The binder covered a helical surface on a periplasmic protein from Helicobacter pylori, a long strip of mostly hydrophobic side chains with charged residues toward either end. It was a 70-residue minibinder built from three helices.

Target sequence: MKIKAIMLGLVVSGGLLLANGEQDAYNFKAMEKEIKEITKMIITTGEAVKMNEKQFDQLNADIYTLVSNVAVIAKRLKKLEQELAQLKQAKK

Starting binder: MSPEEKGKQAVEDAKKSATPEELRLLLKREDEVSRARARGAPHGEIIAAYSLLANAASSVVFNVILRQDN

Co-folded model of the target and the binder:
């Protein structure tokens, strides 16, 4: 079993489950649903507050932070995959 | 480069390595952010649009790193 296939089925803190997503806290689709529900609640309260450019800048910075953290996690998983493969080779 | 500029660049970089399906989603999420901002949508709607974009970009980066075989 390849580490990539195991990682596709594993949701530790933000991985993706695509075909059989029953785990709302773990999968991309459940996150989209929660975001849509929050948006609906804010619209229902009816408060139209104008966002300024500083708030938009912070949201973009949050994108960078998330993408960067995910990249670090993915690189560590890839390194572990390589180390496991080397250990399997050394065994026989 | 500011964190804000880094965020925009992170999305552009994800597009370069995305599959056609991943790219389609990235472009959709970008458009949703742009439209929500242009019409002055409520805070929660704009935050949700940015969150969906962040998820799409992070998913691409995760998948690209793990699927990259030479």
């Amino acid at each position: 079993m390849k580490i990539k296939a195991i990682m596709l089925g594993l949701v530790v803190s933000g991985g993706l489950l695509l075909a059989n997503g029953e785990q709302d806290a773990y999968n991309f689709k459940a996150m989209e649903k929660e975001i849509k529900e929050i948006t609906k609640m804010i619209i229902t309260t009816g408060e139209a507050v104008k966002m300024n450019e500083k708030q938009f800048d912070q949201l973009n910075a949050d994108i960078y932070t998330l993408v960067s953290n995910v990249a670090v996690i993915a690189k560590r998983l890839k390194k572990l995959e390589q180390e496991l493969a080397q250990l399997k080779q050394a065994k026989k | 480069m500011s964190p804000e500029e880094k965020g925009k660049q992170a999305v552009e970089d994800a597009k370069k390595s995305a599959t056609p399906e991943e790219l389609r989603l990235l472009l959709k999420r970008e458009d949703e952010v742009s439209r929500a901002r242009a019409r002055g949508a409520p805070h929660g709607e704009i935050i949700a649009a940015y969150s969906l974009l962040a998820n799409a970009a992070s998913s691409v980066v995760f998948n690209v790193i793990l699927r990259q075989d030479n």

At the outset, the binder's third helix ran along the strip from target F56 to L77, with its first helix alongside near target Y64. Its second helix reached the acidic end at target E53, and its tail met target K78. All structures and outcomes here were computed, with each substitution's effect inferred from a predicted complex and never measured.

## Trial 1: Y50Q

Predicted engagement of the target by the Y50Q variant waned sharply against the starting design. Binder Y50, on the third helix, had rested against target L59 and I63, and the variant could not be placed reliably. In this background, a smaller polar side chain may have left those hydrophobic residues poorly covered.

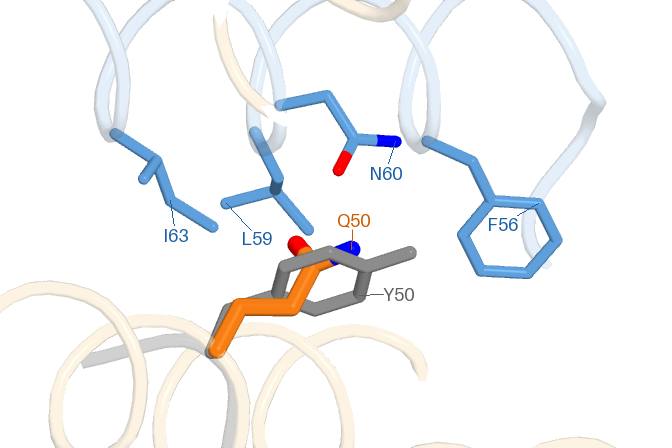
Binder Y50Q overlaid on the earlier pose, with the old side chain gray, the new one orange, and target F56, L59, N60 and I63 blue. The close-ups each come from a single predicted structure, whose polar contacts are dashed; the discussion ignores those that don't recur across predictions.

## Trial 2: P3Y/R29E/S58L/F62H

As a result of P3Y/R29E/S58L/F62H, much predicted affinity was lost, and the binding position became uncertain. Binder P3 had touched target A61, S58 had met target L66 and V70, and F62 had covered target V70 and A74. R29E turned a salt bridge with target E32 into possible repulsion, while F62H made a hydrophobic contact more polar. Neither could be blamed alone.

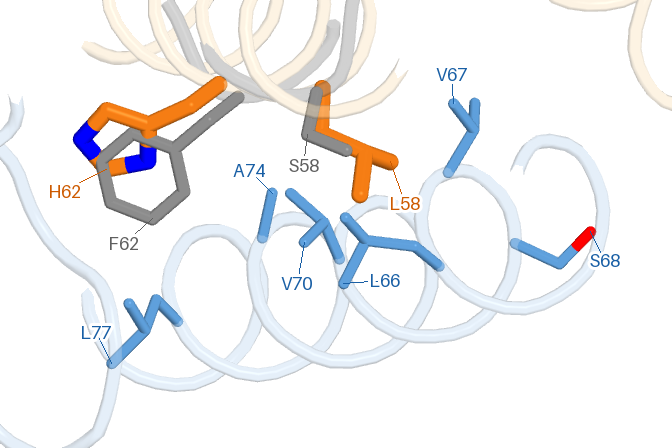
Binder S58L and F62H overlaid on the earlier pose, near target L66, V70, A74 and L77.

## Trial 3: I47R

Summary for I47R: a large predicted setback. Binder I47, on the third helix, had leaned on target L59, and the arginine variant had no dependable placement. Burying a charge against leucine is costly, which was the likely problem.

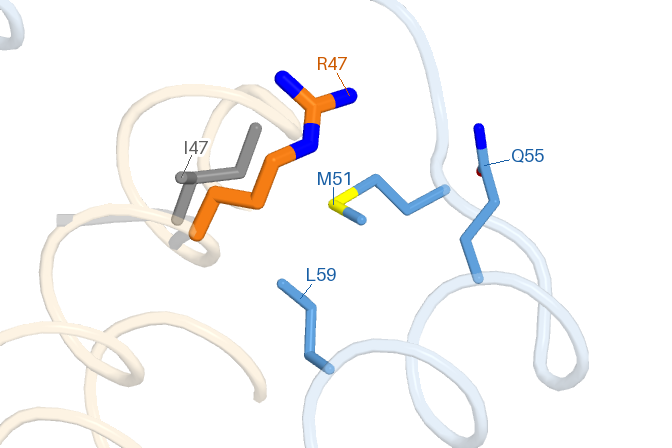
Binder I47R overlaid on the earlier pose, near target M51, Q55 and L59.

## Trial 4: E4V/R29K/E45P/L66F

Modelled engagement by E4V/R29K/E45P/L66F fell steeply, leaving no trustworthy complex. Binder E4 had sat near the like charge of target D57, R29 had paired with target E32, E45 had grazed target T39, and L66 had contacted target L77. Proline can disrupt a helix, making E45P a suspect, though it was never tested alone.

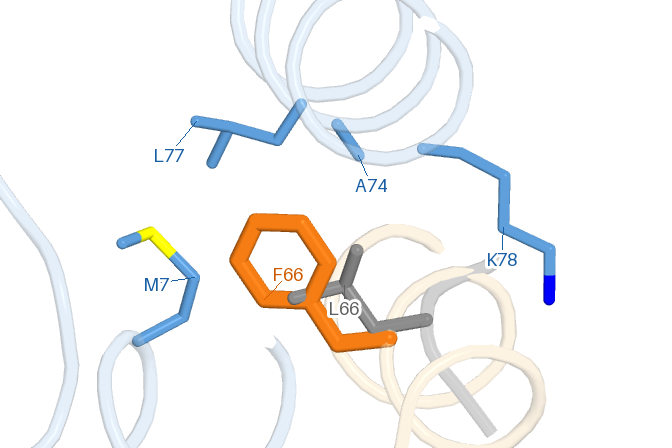
Binder L66F overlaid on the earlier pose, near target A74, L77 and K78.

## Trial 5: V11R/L53K/I65L/R67D

With V11R/L53K/I65L/R67D, predicted affinity dropped heavily and the binder found no convincing position. Binder L53 had lain against target I63, which V11 also brushed, so the variant may have brought positive charges onto a hydrophobic spot. Binder I65 had spanned target A71, A74 and K75, while R67 had no steady partner. The individual effects could not be separated.

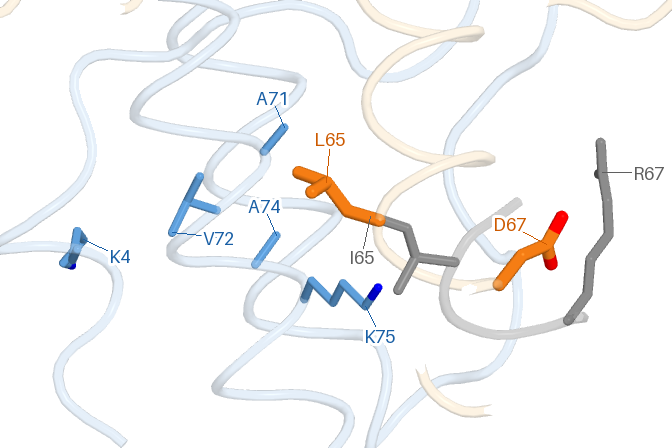
Binder I65L and R67D, with target A71, V72, A74 and K75.

## Trial 6: S58V

Summary for S58V: a predicted improvement, which became the running best. On the third helix, valine met the same target L66 and V70 as serine had, probably suiting them better than a hydroxyl did.

The pose also shifted. Binder P3 moved from target A61 to T65, K8 replaced K6 against target Y64, and E4 settled by target A61, escaping the like charge of target D57.

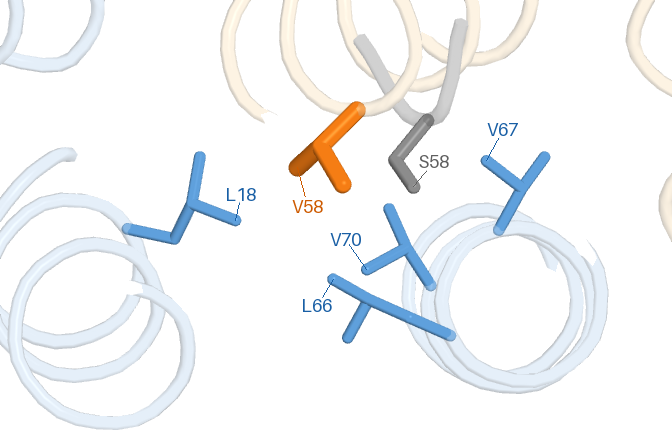
Binder S58V, with target L66, V67 and V70.

## Trial 7: I46L

Predicted engagement by the I46L variant weakened greatly against the new running best. Binder I46, early in the third helix, had pressed against target F56, and with leucine the complex was poorly defined. Both side chains are hydrophobic and equal in size, so the position of the branch may have mattered.

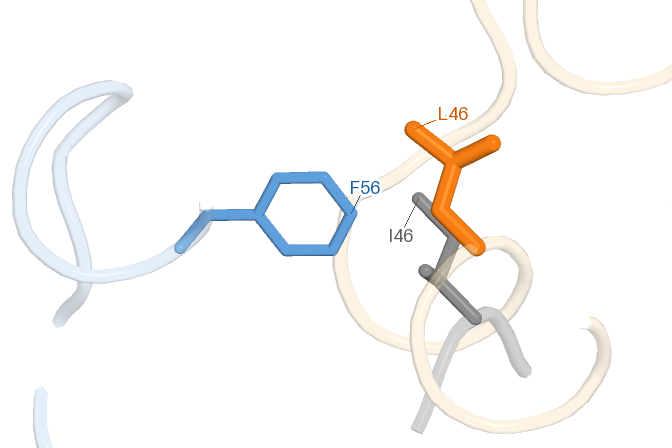
Binder I46L, with target F56.

## Trial 8: N55E

As a result of N55E, a great deal of predicted affinity was lost. In the running best, binder N55 on the third helix had no steady target contact, and glutamate only skimmed target T39. The pose moved, bringing binder S51 against target I43 and binder F62 against target F28. The added charge may have favored a poorer arrangement, but the contacts did not show why.

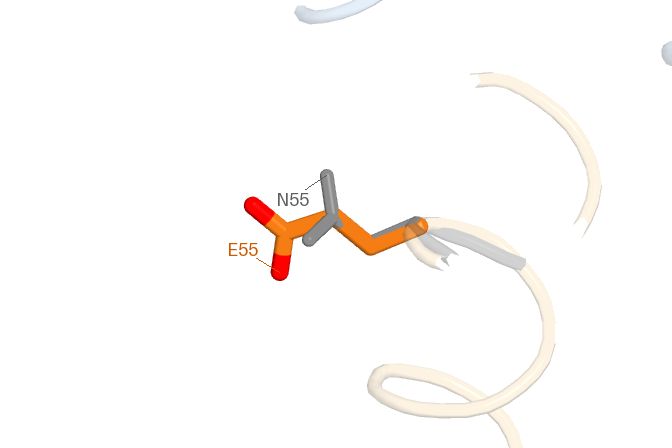
Binder N55E, with the old binder overlaid on the new pose and no target residue close enough to draw.

## Trial 9: H43Q

Summary for H43Q: a computed improvement, carried forward as the running best. At the start of the third helix, binder H43 had touched target M51 and F56 and hydrogen-bonded to the M51 backbone. Glutamine kept only the F56 contact. Binder V11 also lost target V67, and binder Y50 lost its packing and backbone hydrogen bond with target F56. These losses did not explain the gain.

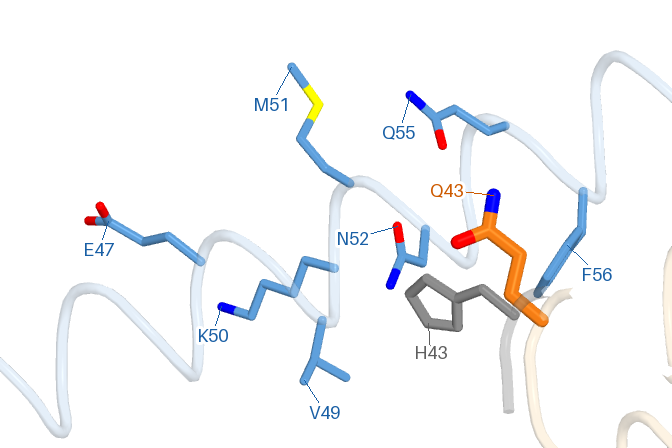
Binder H43Q, with target M51, N52, Q55 and F56.

## Trial 10: I46L

Modelled engagement by I46L, now made on the design carrying S58V/H43Q, again waned sharply. Binder I46 had still been resting on target F56, and the leucine variant again lacked a reliable position. The repeat strengthened the inference that this contact depended on isoleucine's shape.

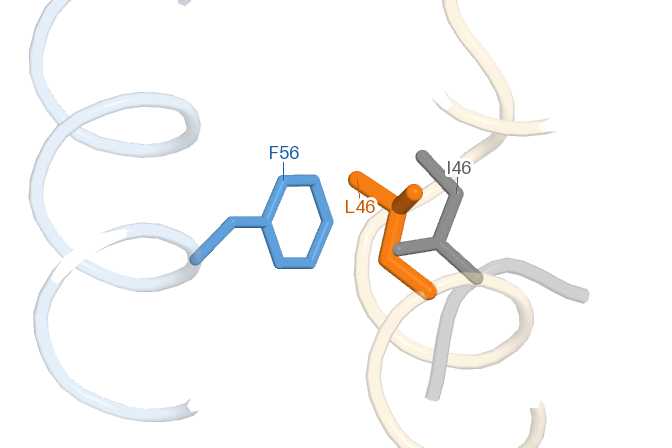
Binder I46L overlaid on the earlier pose, beside target F56.

## Trial 11: K8L/R37E/L53F/D69N

K8L/R37E/L53F/D69N cost a large amount of predicted affinity. Binder R37, on the second helix, had formed salt bridges with target E53 and D57, hydrogen-bonded to the E53 backbone and touched target F56. Glutamate lost all of this and put a like charge near D57, the likeliest cause, though not an isolated one.

Meanwhile, binder L8 kept target Y64, F53 covered target I63 and Y64, and V11 regained target V67. Binder N69 lost the aspartate's faint contact with target K78.

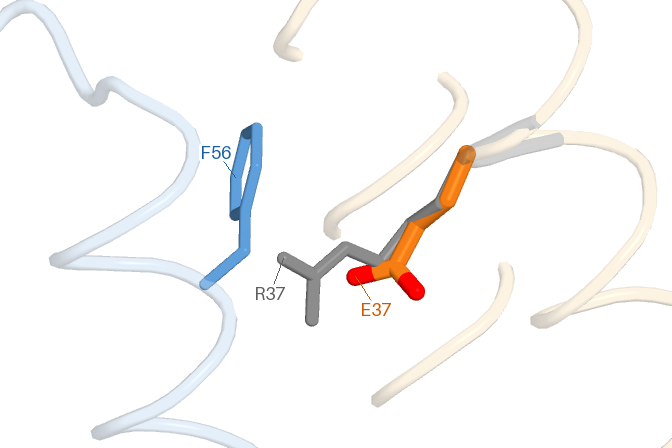
Binder R37E beside target F56, with the old binder overlaid on the new pose.

## Trial 12: K8F/Q43H/Y50F/V58S

Summary for K8F/Q43H/Y50F/V58S: a major predicted setback, with no credible placement. Q43H and V58S undid both earlier gains, beside target F56 and target L66 and V70 respectively, which probably contributed. Binder Y50 had contacted target L59, N60 and I63 and hydrogen-bonded to N60, a bond phenylalanine's side chain could not make. Binder K8 had lain along target Y64.

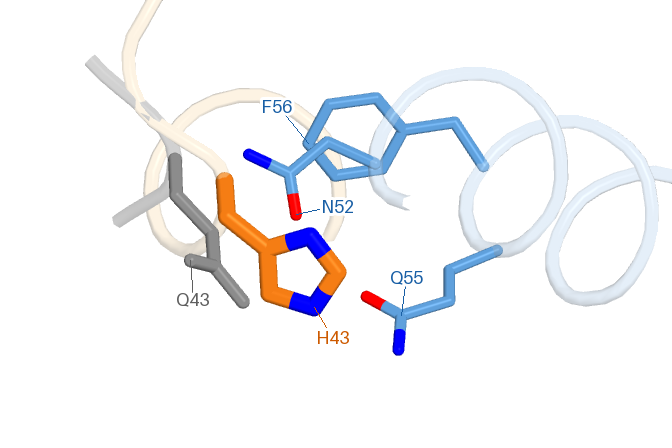
Binder Q43H overlaid on the earlier pose, near target N52, Q55 and F56.

## Trial 13: P3A/Y50Q/L53F/L66M

Predicted engagement by P3A/Y50Q/L53F/L66M intensified, and this became the running best. Binder A3 stayed against target T65. Where binder L53 had only grazed target Y64, phenylalanine covered both I63 and Y64. Binder M66 kept leucine's contact with target L77 and its backbone hydrogen bond to K78, while adding packing against A74 and K78.

Binder Q50 kept target L59, gave up N60 and I63, and hydrogen-bonded to the target F56 backbone. Elsewhere, binder I47 regained target L59, and R37 lost its bond to the target E53 backbone.

Y50Q had fared badly alone in the starting design, so context evidently mattered. Perhaps binder F53 now supplied the cover for target I63, but no substitution could take sole credit.

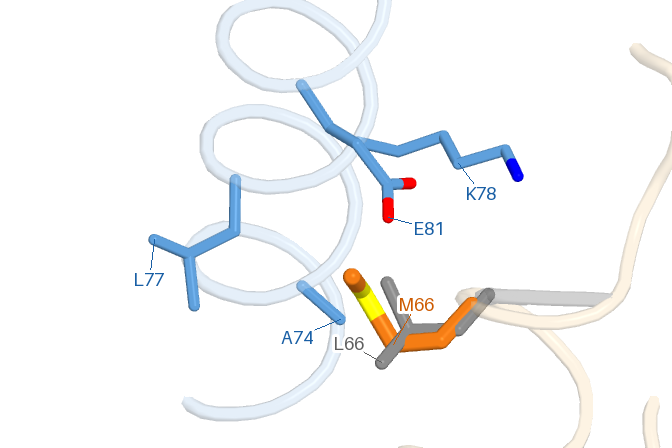
Binder L66M, with target A74, L77, K78 and E81.

## Trial 14: E4V/R37H/I47M/A54W

As a result of E4V/R37H/I47M/A54W, predicted affinity fell substantially. Binder V4 still met target A61, but H37 lost arginine's salt bridges and its contact with target F56. Binder M47 moved from target L59 to F56.

Alanine at binder position 54 had touched target I63, whereas tryptophan spread over L59, N60 and I63. Binder Q50 lost its target partners, possibly crowded out, and V11 lost target Y64. Either crowding or the missing charge could have been responsible.

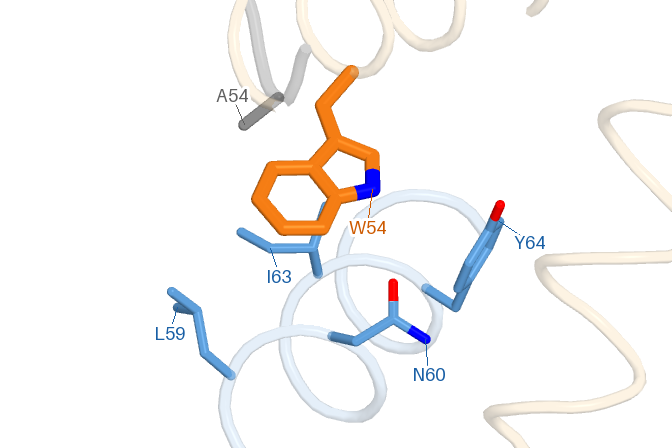
Binder A54W, with target L59, N60, I63 and Y64.

## Trial 15: G7M

Summary for G7M: a large modelled setback. Binder G7, on the first helix, had lightly brushed target Y64, V67 and S68, and methionine made fuller contact with Y64 and V67. Binder E4 gained target Y64, and binder A57 and V58 gained target V67. However, binder A3, E4 and K8 lost target T65, A61 and Y64 respectively. The added bulk probably unseated the first helix.

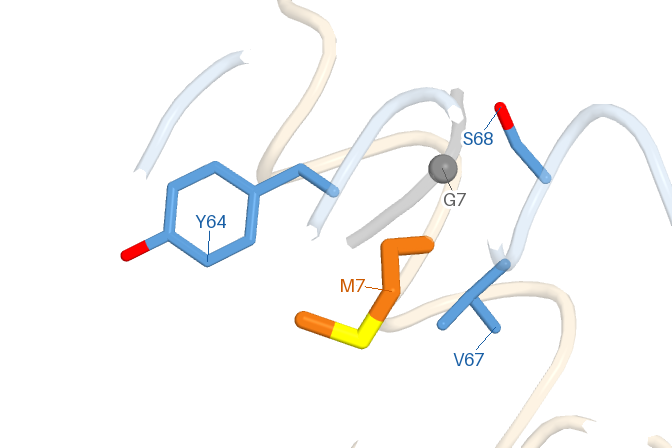
Binder G7M, with target Y64, V67 and S68.

## Trial 16: A3V/E4D/K8R/A10S

Predicted engagement by A3V/E4D/K8R/A10S persisted essentially unchanged, so the running best was kept. Binder positions 3, 4 and 8 retained target T65, A61 and Y64 respectively, and position 10 still skimmed target V67 and A71. This stretch of the first helix appeared to tolerate modest substitutions.

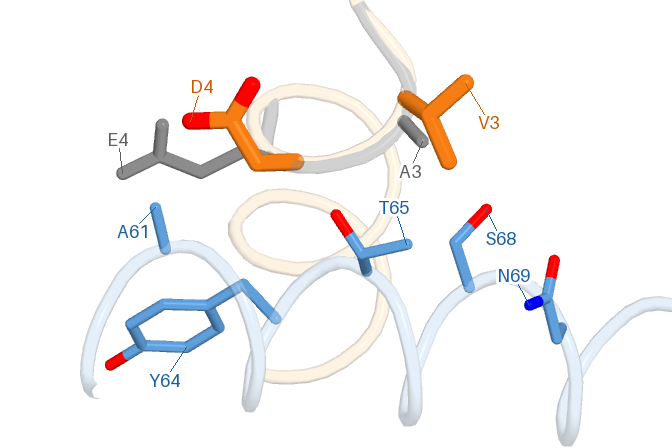
Binder A3V and E4D, with target A61, Y64 and T65.

## What the predictions favor

The best design overall came from trial 13 and carried P3A/H43Q/Y50Q/L53F/S58V/L66M. Its modelled interface was confident, and it was predicted to bind far better than the start.

Final binder: MSAEEKGKQAVEDAKKSATPEELRLLLKREDEVSRARARGAPQGEIIAAQSLFANAAVSVVFNVIMRQDN

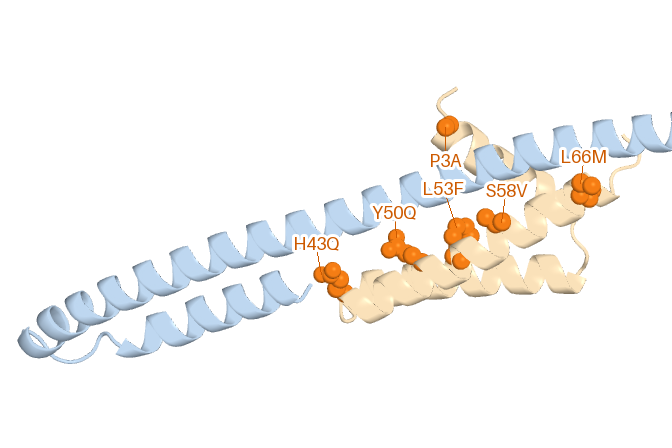
The whole final complex, with the target pale blue, the binder pale orange, and side chains that differ from the start as orange spheres.

The predictions favored a largely hydrophobic third helix matched to the target's strip. Binder I46 met target F56, I47 met target L59, and F53 and A54 covered target I63. Further along, binder V58, V61, F62, I65 and M66 covered the stretch from target L66 to K78. Valine at 58 and isoleucine at 46 had the most direct support, while F53 and M66 were favored only as part of a group.

Polar residues suited particular sites. The models favored arginine at binder position 37, facing target E53 and D57, and glutamine over histidine at 43. Binder Q50 reached the target F56 backbone, but was favorable only in combination. The backbone of binder M66 and Q68 hydrogen-bonded to target K78.

The predictions argued against bulk at binder position 7, leucine at 46, arginine at 47 and glutamate at 55. More tentatively, since these came in groups, they disfavored losing the positive charge at 37, adding charge beside target I63, and placing tryptophan at 54.